# Fitting antibody loops to a MazF family protein

A protein surface that mixes oily side chains, charges and exposed backbone poses an awkward chemical problem. Covering the oily parts is favorable, but every polar group buried along the way loses its water and needs a new partner. Here that surface belongs to a bacterial MazF family transcriptional regulator, and the binder is an antibody Fv.

Target sequence: MSYSKYDIILVRYPFSDLSSSKVRPAIVINASHSSMDYFIVPLSSRTQNLLAGEFILKDWQSGGLNVESSVKRGIFTIESTLIIKKIGVLTSEDINTLEQSLKQWLGWQE

Starting Fv: VH: QVQLQESGPGLVKPSETLSLTCTVSGFSIKDYLWHWVRQAPGKGLEWLGVILSSGRALYNTPFTSRLTISVDTSKNQFSLKLSSVTAADTAVYYCAREISDYFDHWGQGTLVTVSS VL: EIVLTQSPDFQSVTPKEKVTITCRASQSVYDFLHWYQQKPDQSPKLLIKHASELNSGIPSRFSGSGSGTDFTLTINSLEAEDAATYYCQQLYELPSTFGQGTKLEIK

This is the structural model for those sequences.
């Protein structure tokens, strides 16, 4: 399967130890192509005490999420074999907010 | 058709290393996740570990010091080595393919007996 | 790790009867719960995936239900060939775990 930029997916997050690997939602942030690896940004149901650039999705329900969810600071590489399925796509409003956060985290000026 | 076939010695002496290979046909080993599961005689199923397409393996906690899972993509095979075996390691060993989050194919299983 | 507890451990059943097997998880696994059938001297065979989705080639007398922590496998109108041990499995979280098994015997 291939996934597109700004898809909301479920992944089995790779662990630092065996017991911590579980299914979690994330956002794909790289362009779709035949690569085995994707860059992802994690989503979390913890919406308190957000770090700089973290934000609560405005349209989390239309993106296939069951609870209010925040975008967490971090960019991770994940093998495509650890992606379970697509559950939705970010709305254009949340894409705009995420792009601002990515620029802030990576130190890129507009 | 996808087929998984375990192979290796059926008898291993205590303190030695149990070594098994799963040969995969019908699909490229790079495209999926591959697991080892065992079943002691008369007992239930016990998950041992998984190997990722990158060659990185994840092990069940009791086995982290003794278990190695590896992949040989050129032979479309993945392997299990369990060191320092005892009679408690006597079991039928299965390889299995994970697609998404469930096992859709299992090997036939191979009995390994640990005995002096 | 997530513990799966099946009930009953063993059941002797008459053909054509309805059989219900339960699986309880120690914490939510959502719908990442699967059911396997294992006949004597055979490898496990996938019956139900994602709690309720019948796997291809499996007779419609098999069904699954539940989500979260409580799951049920049902066999409507049991047939003699259904004599086997049944396992639930979660692959929501590693390490993956299986229930202890439910053995069904005919009569």
């Amino acid at each position: 399967m291939s996934y597109s930029k700004y898809d909301i997916i479920l992944v089995r997050y790779p662990f630092s130890d065996l017991s911590s690997s579980k299914v979690r939602p994330a956002i794909v942030i790289n362009a779709s192509h035949s690569s085995m690896d994707y860059f992802i940004v994690p989503l979390s149901s913890r919406t308190q005490n957000l770090l700089a650039g973290e934000f609560i999705l405005k349209d989390w329900q239309s993106g296939g999420l069951n609870v209010e969810s925040s975008v967490k600071r971090g960019i991770f590489t994940i093998e495509s074999t650890l992606i379970i399925k697509k559950i939705g796509v970010l709305t254009s409003e949340d894409i705009n907010t995420l792009e601002q956060s990515l620029k802030q985290w990576l130190g890129w000026q507009e | 058709q996808v087929q998984l076939q375990e192979s290796g010695p059926g008898l291993v002496k205590p303190s030695e290393t149990l070594s098994l290979t799963c040969t995969v046909s019908g699909f490229s080993i790079k495209d999926y996740l591959w697991h080892w599961v065992r079943q002691a005689p008369g007992k239930g199923l016990e998950w041992l570990g998984v190997i990722l397409s990158s060659g990185r393996a994840l092990y069940n906690t009791p086995f982290t010091s003794r278990l190695t899972i590896s992949v040989d993509t050129s032979k479309n095979q993945f392997s299990l080595k369990l060191s320092s075996v005892t009679a408690a390691d006597t079991a039928v060993y299965y390889c299995a393919r994970e697609i998404s989050d469930y096992f859709d194919h299992w090997g036939q299983g191979t009995l390994v007996t640990v005995s002096s | 790790e997530i513990v799966l507890t099946q009930s009953p451990d063993f059941q002797s059943v008459t053909p054509k009867e309805k059989v219900t097997i339960t699986c309880r998880a120690s914490q939510s696994v959502y719908d990442f719960l699967h059911w396997y059938q294992q006949k004597p001297d055979q490898s496990p065979k996938l019956l139900i995936k994602h709690a309720s989705e019948l796997n291809s080639g499996i007779p419609s007398r098999f069904s699954g239900s539940g989500s979260g922590t409580d799951f049920t496998l049902t066999i409507n109108s049991l047939e003699a060939e259904d004599a086997a041990t049944y396992y639930c499995q979660q692959l929501y979280e590693l390490p993956s775990t299986f229930g202890q098994g439910t053995k069904l015997e005919i009569k």

Everything said here about binding comes from computed structures and rankings, with nothing measured. Residues are numbered sequentially along each chain, without an antibody numbering scheme. Each step makes one mutation in the baseline, the best design so far, and is compared with it.

## Light-chain CDR-L3 and heavy-chain CDR-H2

Problem: What happens on changing light-chain Glu93 to Tyr, in CDR-L3?

Solution: The variant ranks lower, and Glu93 stays. An acid gives way to an aromatic ring, but neither this variant nor the starting Fv is placed reliably on the target, so contacts cannot explain the drop.

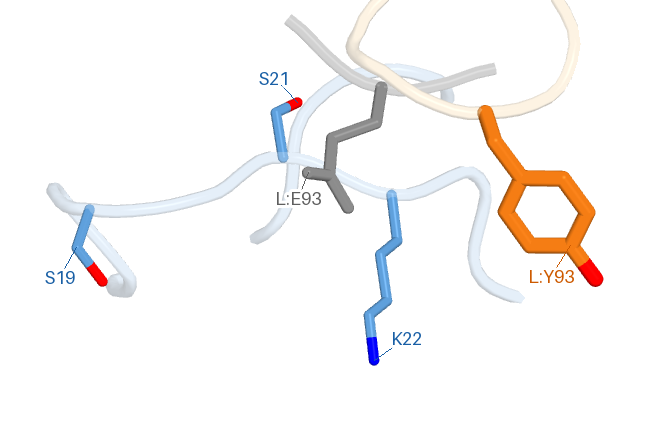
Light-chain Glu93 to Tyr, with the old side chain in gray, the new one in orange, and target Ser19, Ser21 and Lys22 in blue. In every panel, a dashed line is a polar contact in that particular model; only those that persist from model to model count as bonds in the text.

Problem: How does heavy-chain Arg56 to Tyr fare in CDR-H2?

Solution: It ranks about the same and is not carried forward. With the binding geometry uncertain on both sides, this step says little about the value of the positive charge.

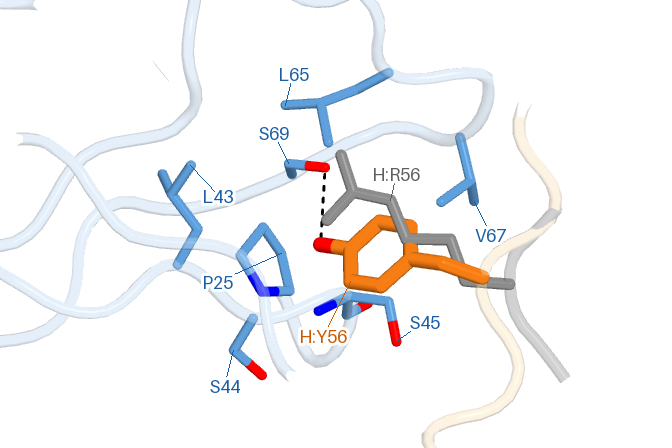
Heavy-chain Arg56 to Tyr, with the old binder overlaid on the new pose, near target Pro25, Leu43, Leu65 and Val67.

Problem: What does light-chain Leu94 to Glu do in CDR-L3?

Solution: Predicted binding is weaker, so leucine remains. A carboxylate is harder to bury than a hydrocarbon, though neither model is dependable enough to show that this is the cause.

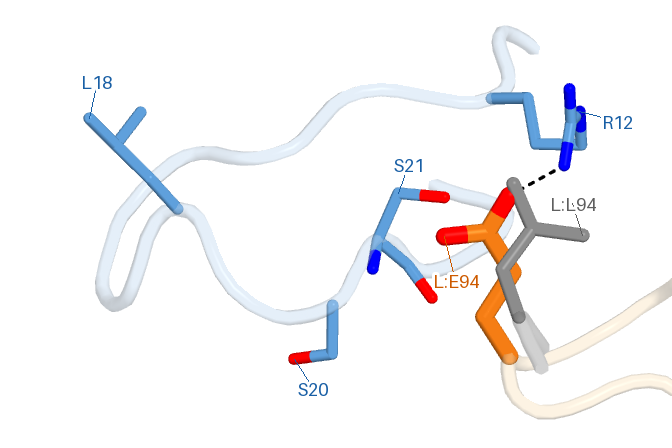
Light-chain Leu94 to Glu, with target Arg12, Leu18, Ser20 and Ser21.

Problem: Where does heavy-chain Ser53 to Lys, in CDR-H2, rank?

Solution: It ranks worse and is dropped. A long, charged side chain replaces a small hydroxyl group, but its partners remain unresolved.

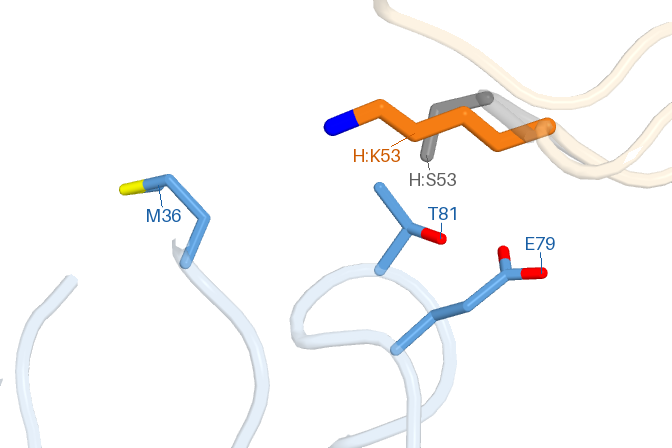
Heavy-chain Ser53 to Lys, with target Met36, Glu79 and Thr81.

## The CDR1 loops

Problem: What follows from light-chain Phe32 to Asn in CDR-L1?

Solution: The mutation is expected to reduce affinity, and Phe32 is retained. The small amide offers less nonpolar surface than the ring, but the models are too uncertain to identify a lost contact.

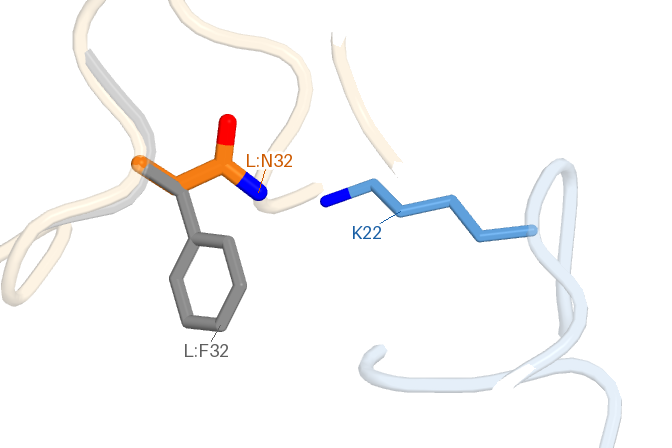
Light-chain Phe32 to Asn, with the old binder overlaid on the new pose, beside target Lys22.

Problem: How about heavy-chain Lys30 to His in CDR-H1?

Solution: The ranking is essentially unchanged. Trading a charged amine for a mostly neutral ring leaves the Fv's placement in doubt, and the starting design is still the baseline.

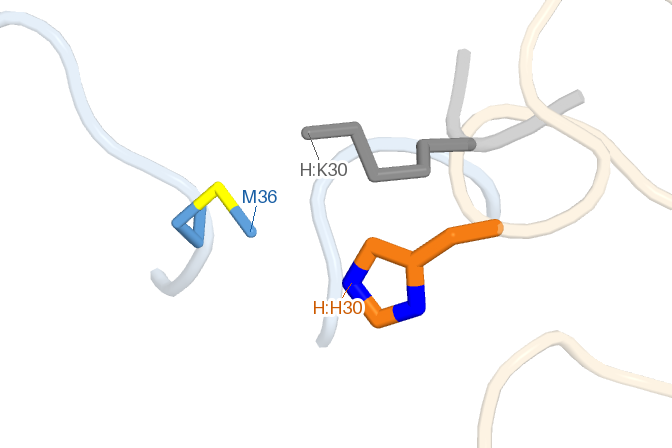
Heavy-chain Lys30 to His, with target Met36.

## Along CDR-L3

Problem: What is the effect of light-chain Leu91 to Met?

Solution: The variant ranks far higher and becomes the baseline. The complex now has a well-defined model, in which the backbone of light-chain Met91 hydrogen-bonds to Arg12 on a target strand. Leucine has the same backbone, so that bond alone does not explain the gain. Flexible, unbranched methionine may let the loop settle more easily.

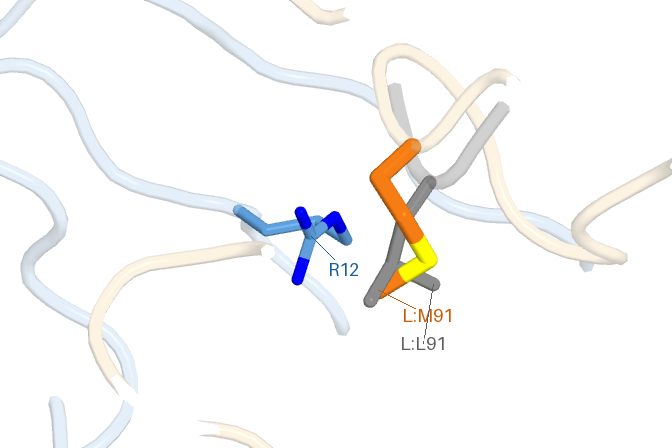
Light-chain Leu91 to Met, with target Arg12.

Problem: How does light-chain Leu94 to Tyr compare?

Solution: It is predicted to stabilize the complex and is carried forward. Leucine rests against target Arg12 and shares a backbone-to-backbone hydrogen bond with target Ser21. Tyrosine keeps both, adds a hydrogen bond to Arg12, and packs against target Phe15 and Ser21. A ring with a polar tip plausibly suits this mixed patch.

Elsewhere, heavy-chain Val50, Leu52 and Arg56 close in on target Phe15. Hydrogen bonds from heavy-chain Ser53 to target Glu79 and from heavy-chain Ser100 to the target Ile84 backbone disappear, as does the contact of light-chain Phe32 with Ile84.

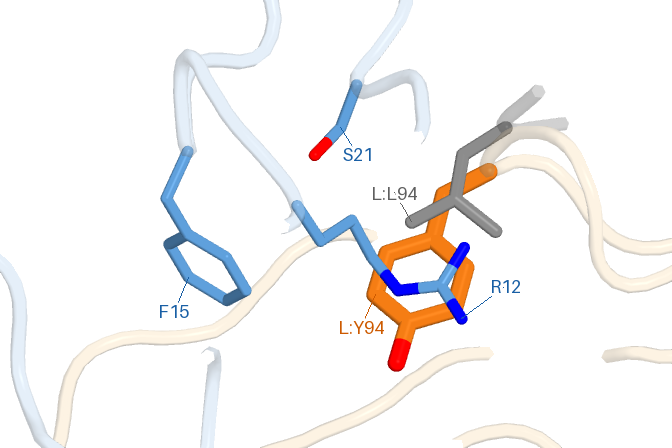
Light-chain Leu94 to Tyr, with target Arg12, Phe15 and Ser21.

## CDR-H2 and the target's Phe15 loop

Problem: What comes of heavy-chain Arg56 to Pro?

Solution: Predicted binding is far weaker, so arginine stays. In the baseline it lies against target Phe15, hydrogen-bonds to that residue's backbone and forms a salt bridge with target Glu79. Proline has neither the charge nor the hydrogen-bond donors, which may be why the variant has no reliable placement.

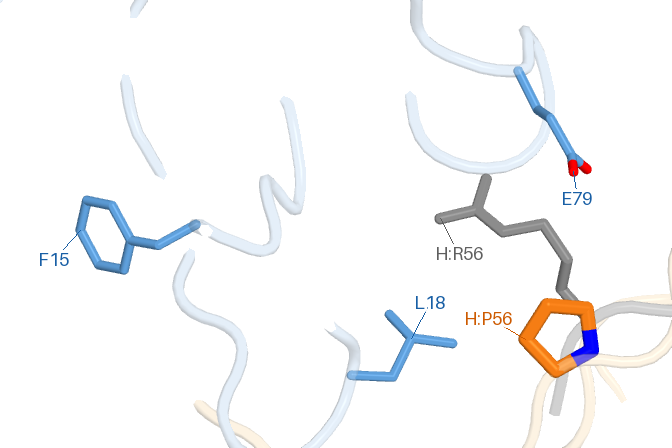
Heavy-chain Arg56 to Pro, with target Phe15, Leu18 and Glu79.

Problem: What does heavy-chain Leu58 to Met do?

Solution: It ranks about level with the baseline, which keeps leucine. Both side chains contact target Phe15 and Ser16, while methionine exchanges target Asp17 for Ser21. The two seem to provide similar nonpolar cover.

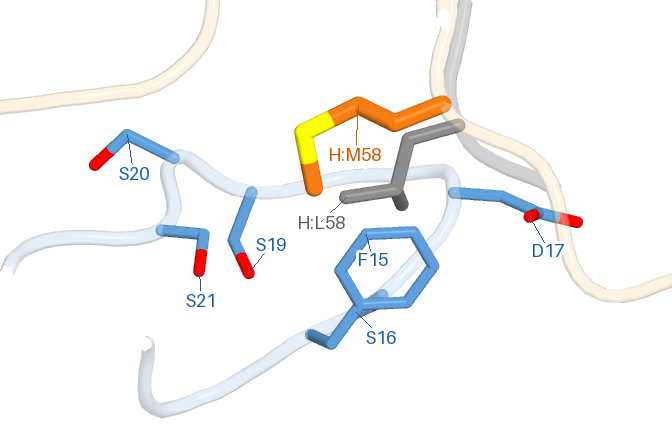
Heavy-chain Leu58 to Met, with target Phe15, Ser16, Asp17 and Ser21.

Problem: How does heavy-chain Arg56 to Tyr fare on the present baseline?

Solution: This time it ranks far worse and is rejected. Tyrosine makes no lasting target contact, giving up arginine's hold on Phe15 and Glu79. Heavy-chain Val50 also leaves Phe15, although heavy-chain Leu58 reaches target Ser20 and heavy-chain Ser100 regains its bond to the target Ile84 backbone. The earlier neutral result probably reflects a starting design with no settled interface to lose.

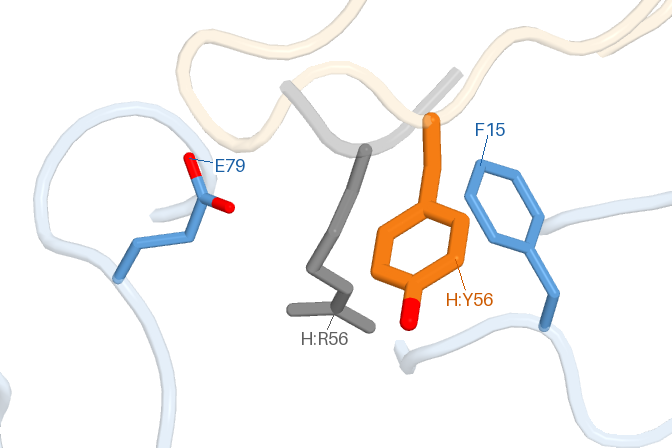
Heavy-chain Arg56 to Tyr, with target Phe15 and Glu79.

Problem: Where does heavy-chain Arg56 to Phe land?

Solution: It is predicted to destabilize the complex greatly, and the baseline stands. The Fv's position becomes uncertain. A ring could in principle stack on target Phe15, but it cannot supply arginine's polar bonds.

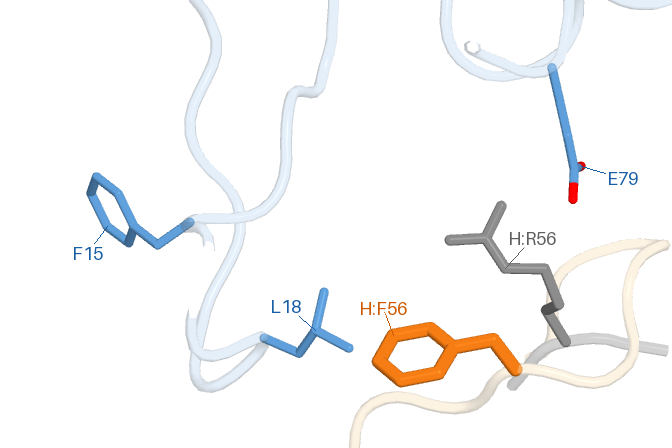
Heavy-chain Arg56 to Phe, with target Phe15, Leu18 and Glu79.

Problem: What results from heavy-chain Arg56 to Thr?

Solution: The variant ranks lower and is set aside. Threonine still touches target Phe15, and heavy-chain Leu58 picks up target Ser20, but the salt bridge and backbone hydrogen bond are gone. The retained packing may explain why it suffers less than proline or the aromatics.

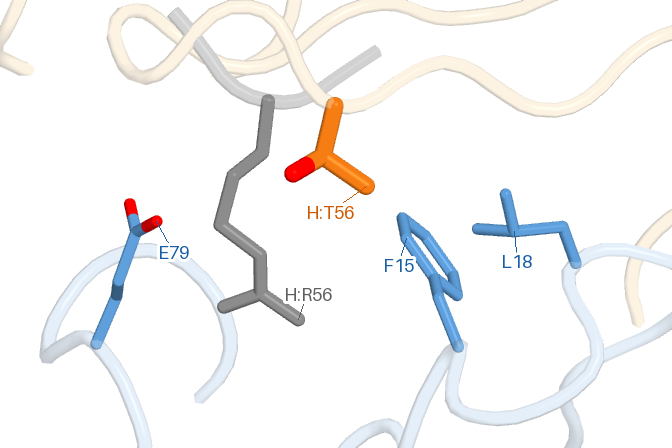
Heavy-chain Arg56 to Thr, with target Phe15, Leu18 and Glu79.

## The target's Glu79 to Ile84 stretch

Problem: What happens with heavy-chain Ser100 to Pro in CDR-H3?

Solution: The mutation is expected to enhance affinity and joins the baseline. Serine only grazes target Arg12 and Ile84, whereas proline sits against Ile84. Its nonpolar ring likely suits that side chain and may also stiffen the loop.

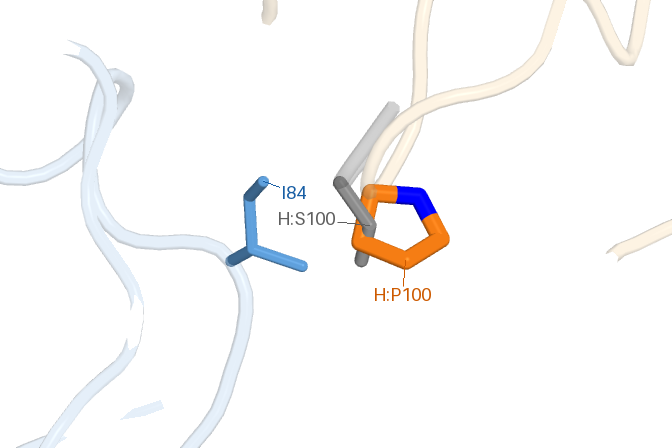
Heavy-chain Ser100 to Pro, with target Ile84.

Problem: How does heavy-chain Leu33 to Ser, in CDR-H1, turn out?

Solution: It ranks far lower, so leucine is kept. Leucine covers the helical target residues Thr81 and Leu82, while serine merely brushes Thr81. Heavy-chain Val50, Leu52 and Arg56 also lose their packing with target Phe15. New hydrogen bonds, from heavy-chain Ser53 to target Glu79 and Thr81 and from the heavy-chain Ser54 backbone to Glu79, apparently cannot repay that loss.

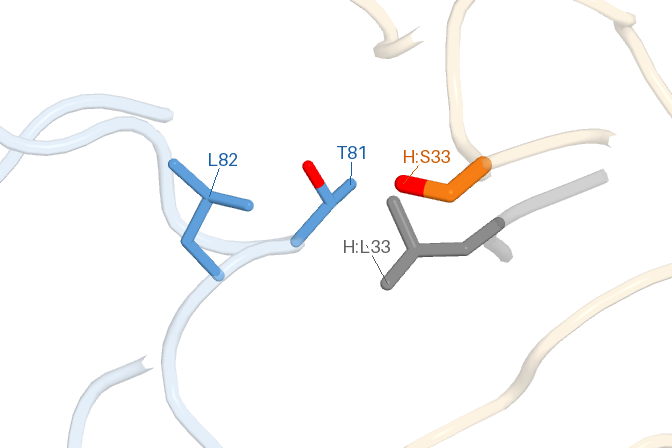
Heavy-chain Leu33 to Ser, with target Thr81 and Leu82.

Problem: What is the effect of heavy-chain Leu52 to Arg in CDR-H2?

Solution: Predicted binding is much weaker, and Leu52 remains. Arginine preserves contact with target Phe15 and Leu82 and adds a salt bridge to target Glu79. Light-chain Asp31 pairs with target Lys85, light-chain Phe32 meets target Leu10, and heavy-chain Leu58 meets target Ser20.

However, heavy-chain Leu33 loses target Thr81, and heavy-chain Ser54 and Arg56 lose their hydrogen bonds to Glu79 and the Phe15 backbone, respectively. The longer, charged side chain may disturb neighbors that are already well placed.

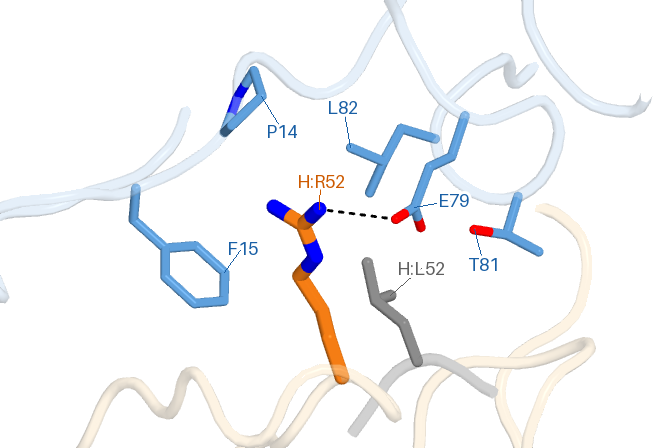
Heavy-chain Leu52 to Arg, with target Pro14, Phe15, Glu79, Thr81 and Leu82.

## The whole interface

The best design in the series combines light-chain Leu91 to Met, light-chain Leu94 to Tyr and heavy-chain Ser100 to Pro. It ranks far higher than the start, and its interface is predicted with confidence.

Final Fv: VH: QVQLQESGPGLVKPSETLSLTCTVSGFSIKDYLWHWVRQAPGKGLEWLGVILSSGRALYNTPFTSRLTISVDTSKNQFSLKLSSVTAADTAVYYCAREIPDYFDHWGQGTLVTVSS VL: EIVLTQSPDFQSVTPKEKVTITCRASQSVYDFLHWYQQKPDQSPKLLIKHASELNSGIPSRFSGSGSGTDFTLTINSLEAEDAATYYCQQMYEYPSTFGQGTKLEIK

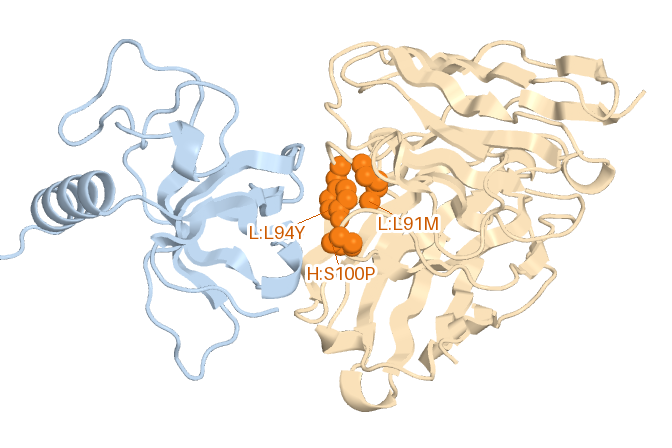
The final complex, with the target in pale blue, the binder in pale orange and the side chains that differ from the start as orange spheres.

## What this target wants

Around target Arg12, the predictions favor polar partners: a salt bridge from heavy-chain Glu98, and hydrogen bonds from light-chain Tyr94 and the backbone of light-chain Met91. Light-chain Tyr92 and Tyr94 pair backbone to backbone with target Val23 and Ser21, while light-chain Phe32, Tyr92 and Glu93 together cover target Lys22 and Val23.

Over target Phe15, Leu82 and Ile84, they favor nonpolar side chains, supplied by heavy-chain Leu33, Val50, Leu52, Pro100 and either leucine or methionine at 58. At heavy-chain 56 they prefer arginine, which both packs against Phe15 and bonds to its backbone, and joins heavy-chain Ser54 in engaging target Glu79.

They argue against replacing that arginine, shrinking heavy-chain Leu33 to serine or putting arginine at heavy-chain 52. In these models, an added polar bond goes with a better ranking when the surrounding packing holds or grows, and does not make up for disrupting it.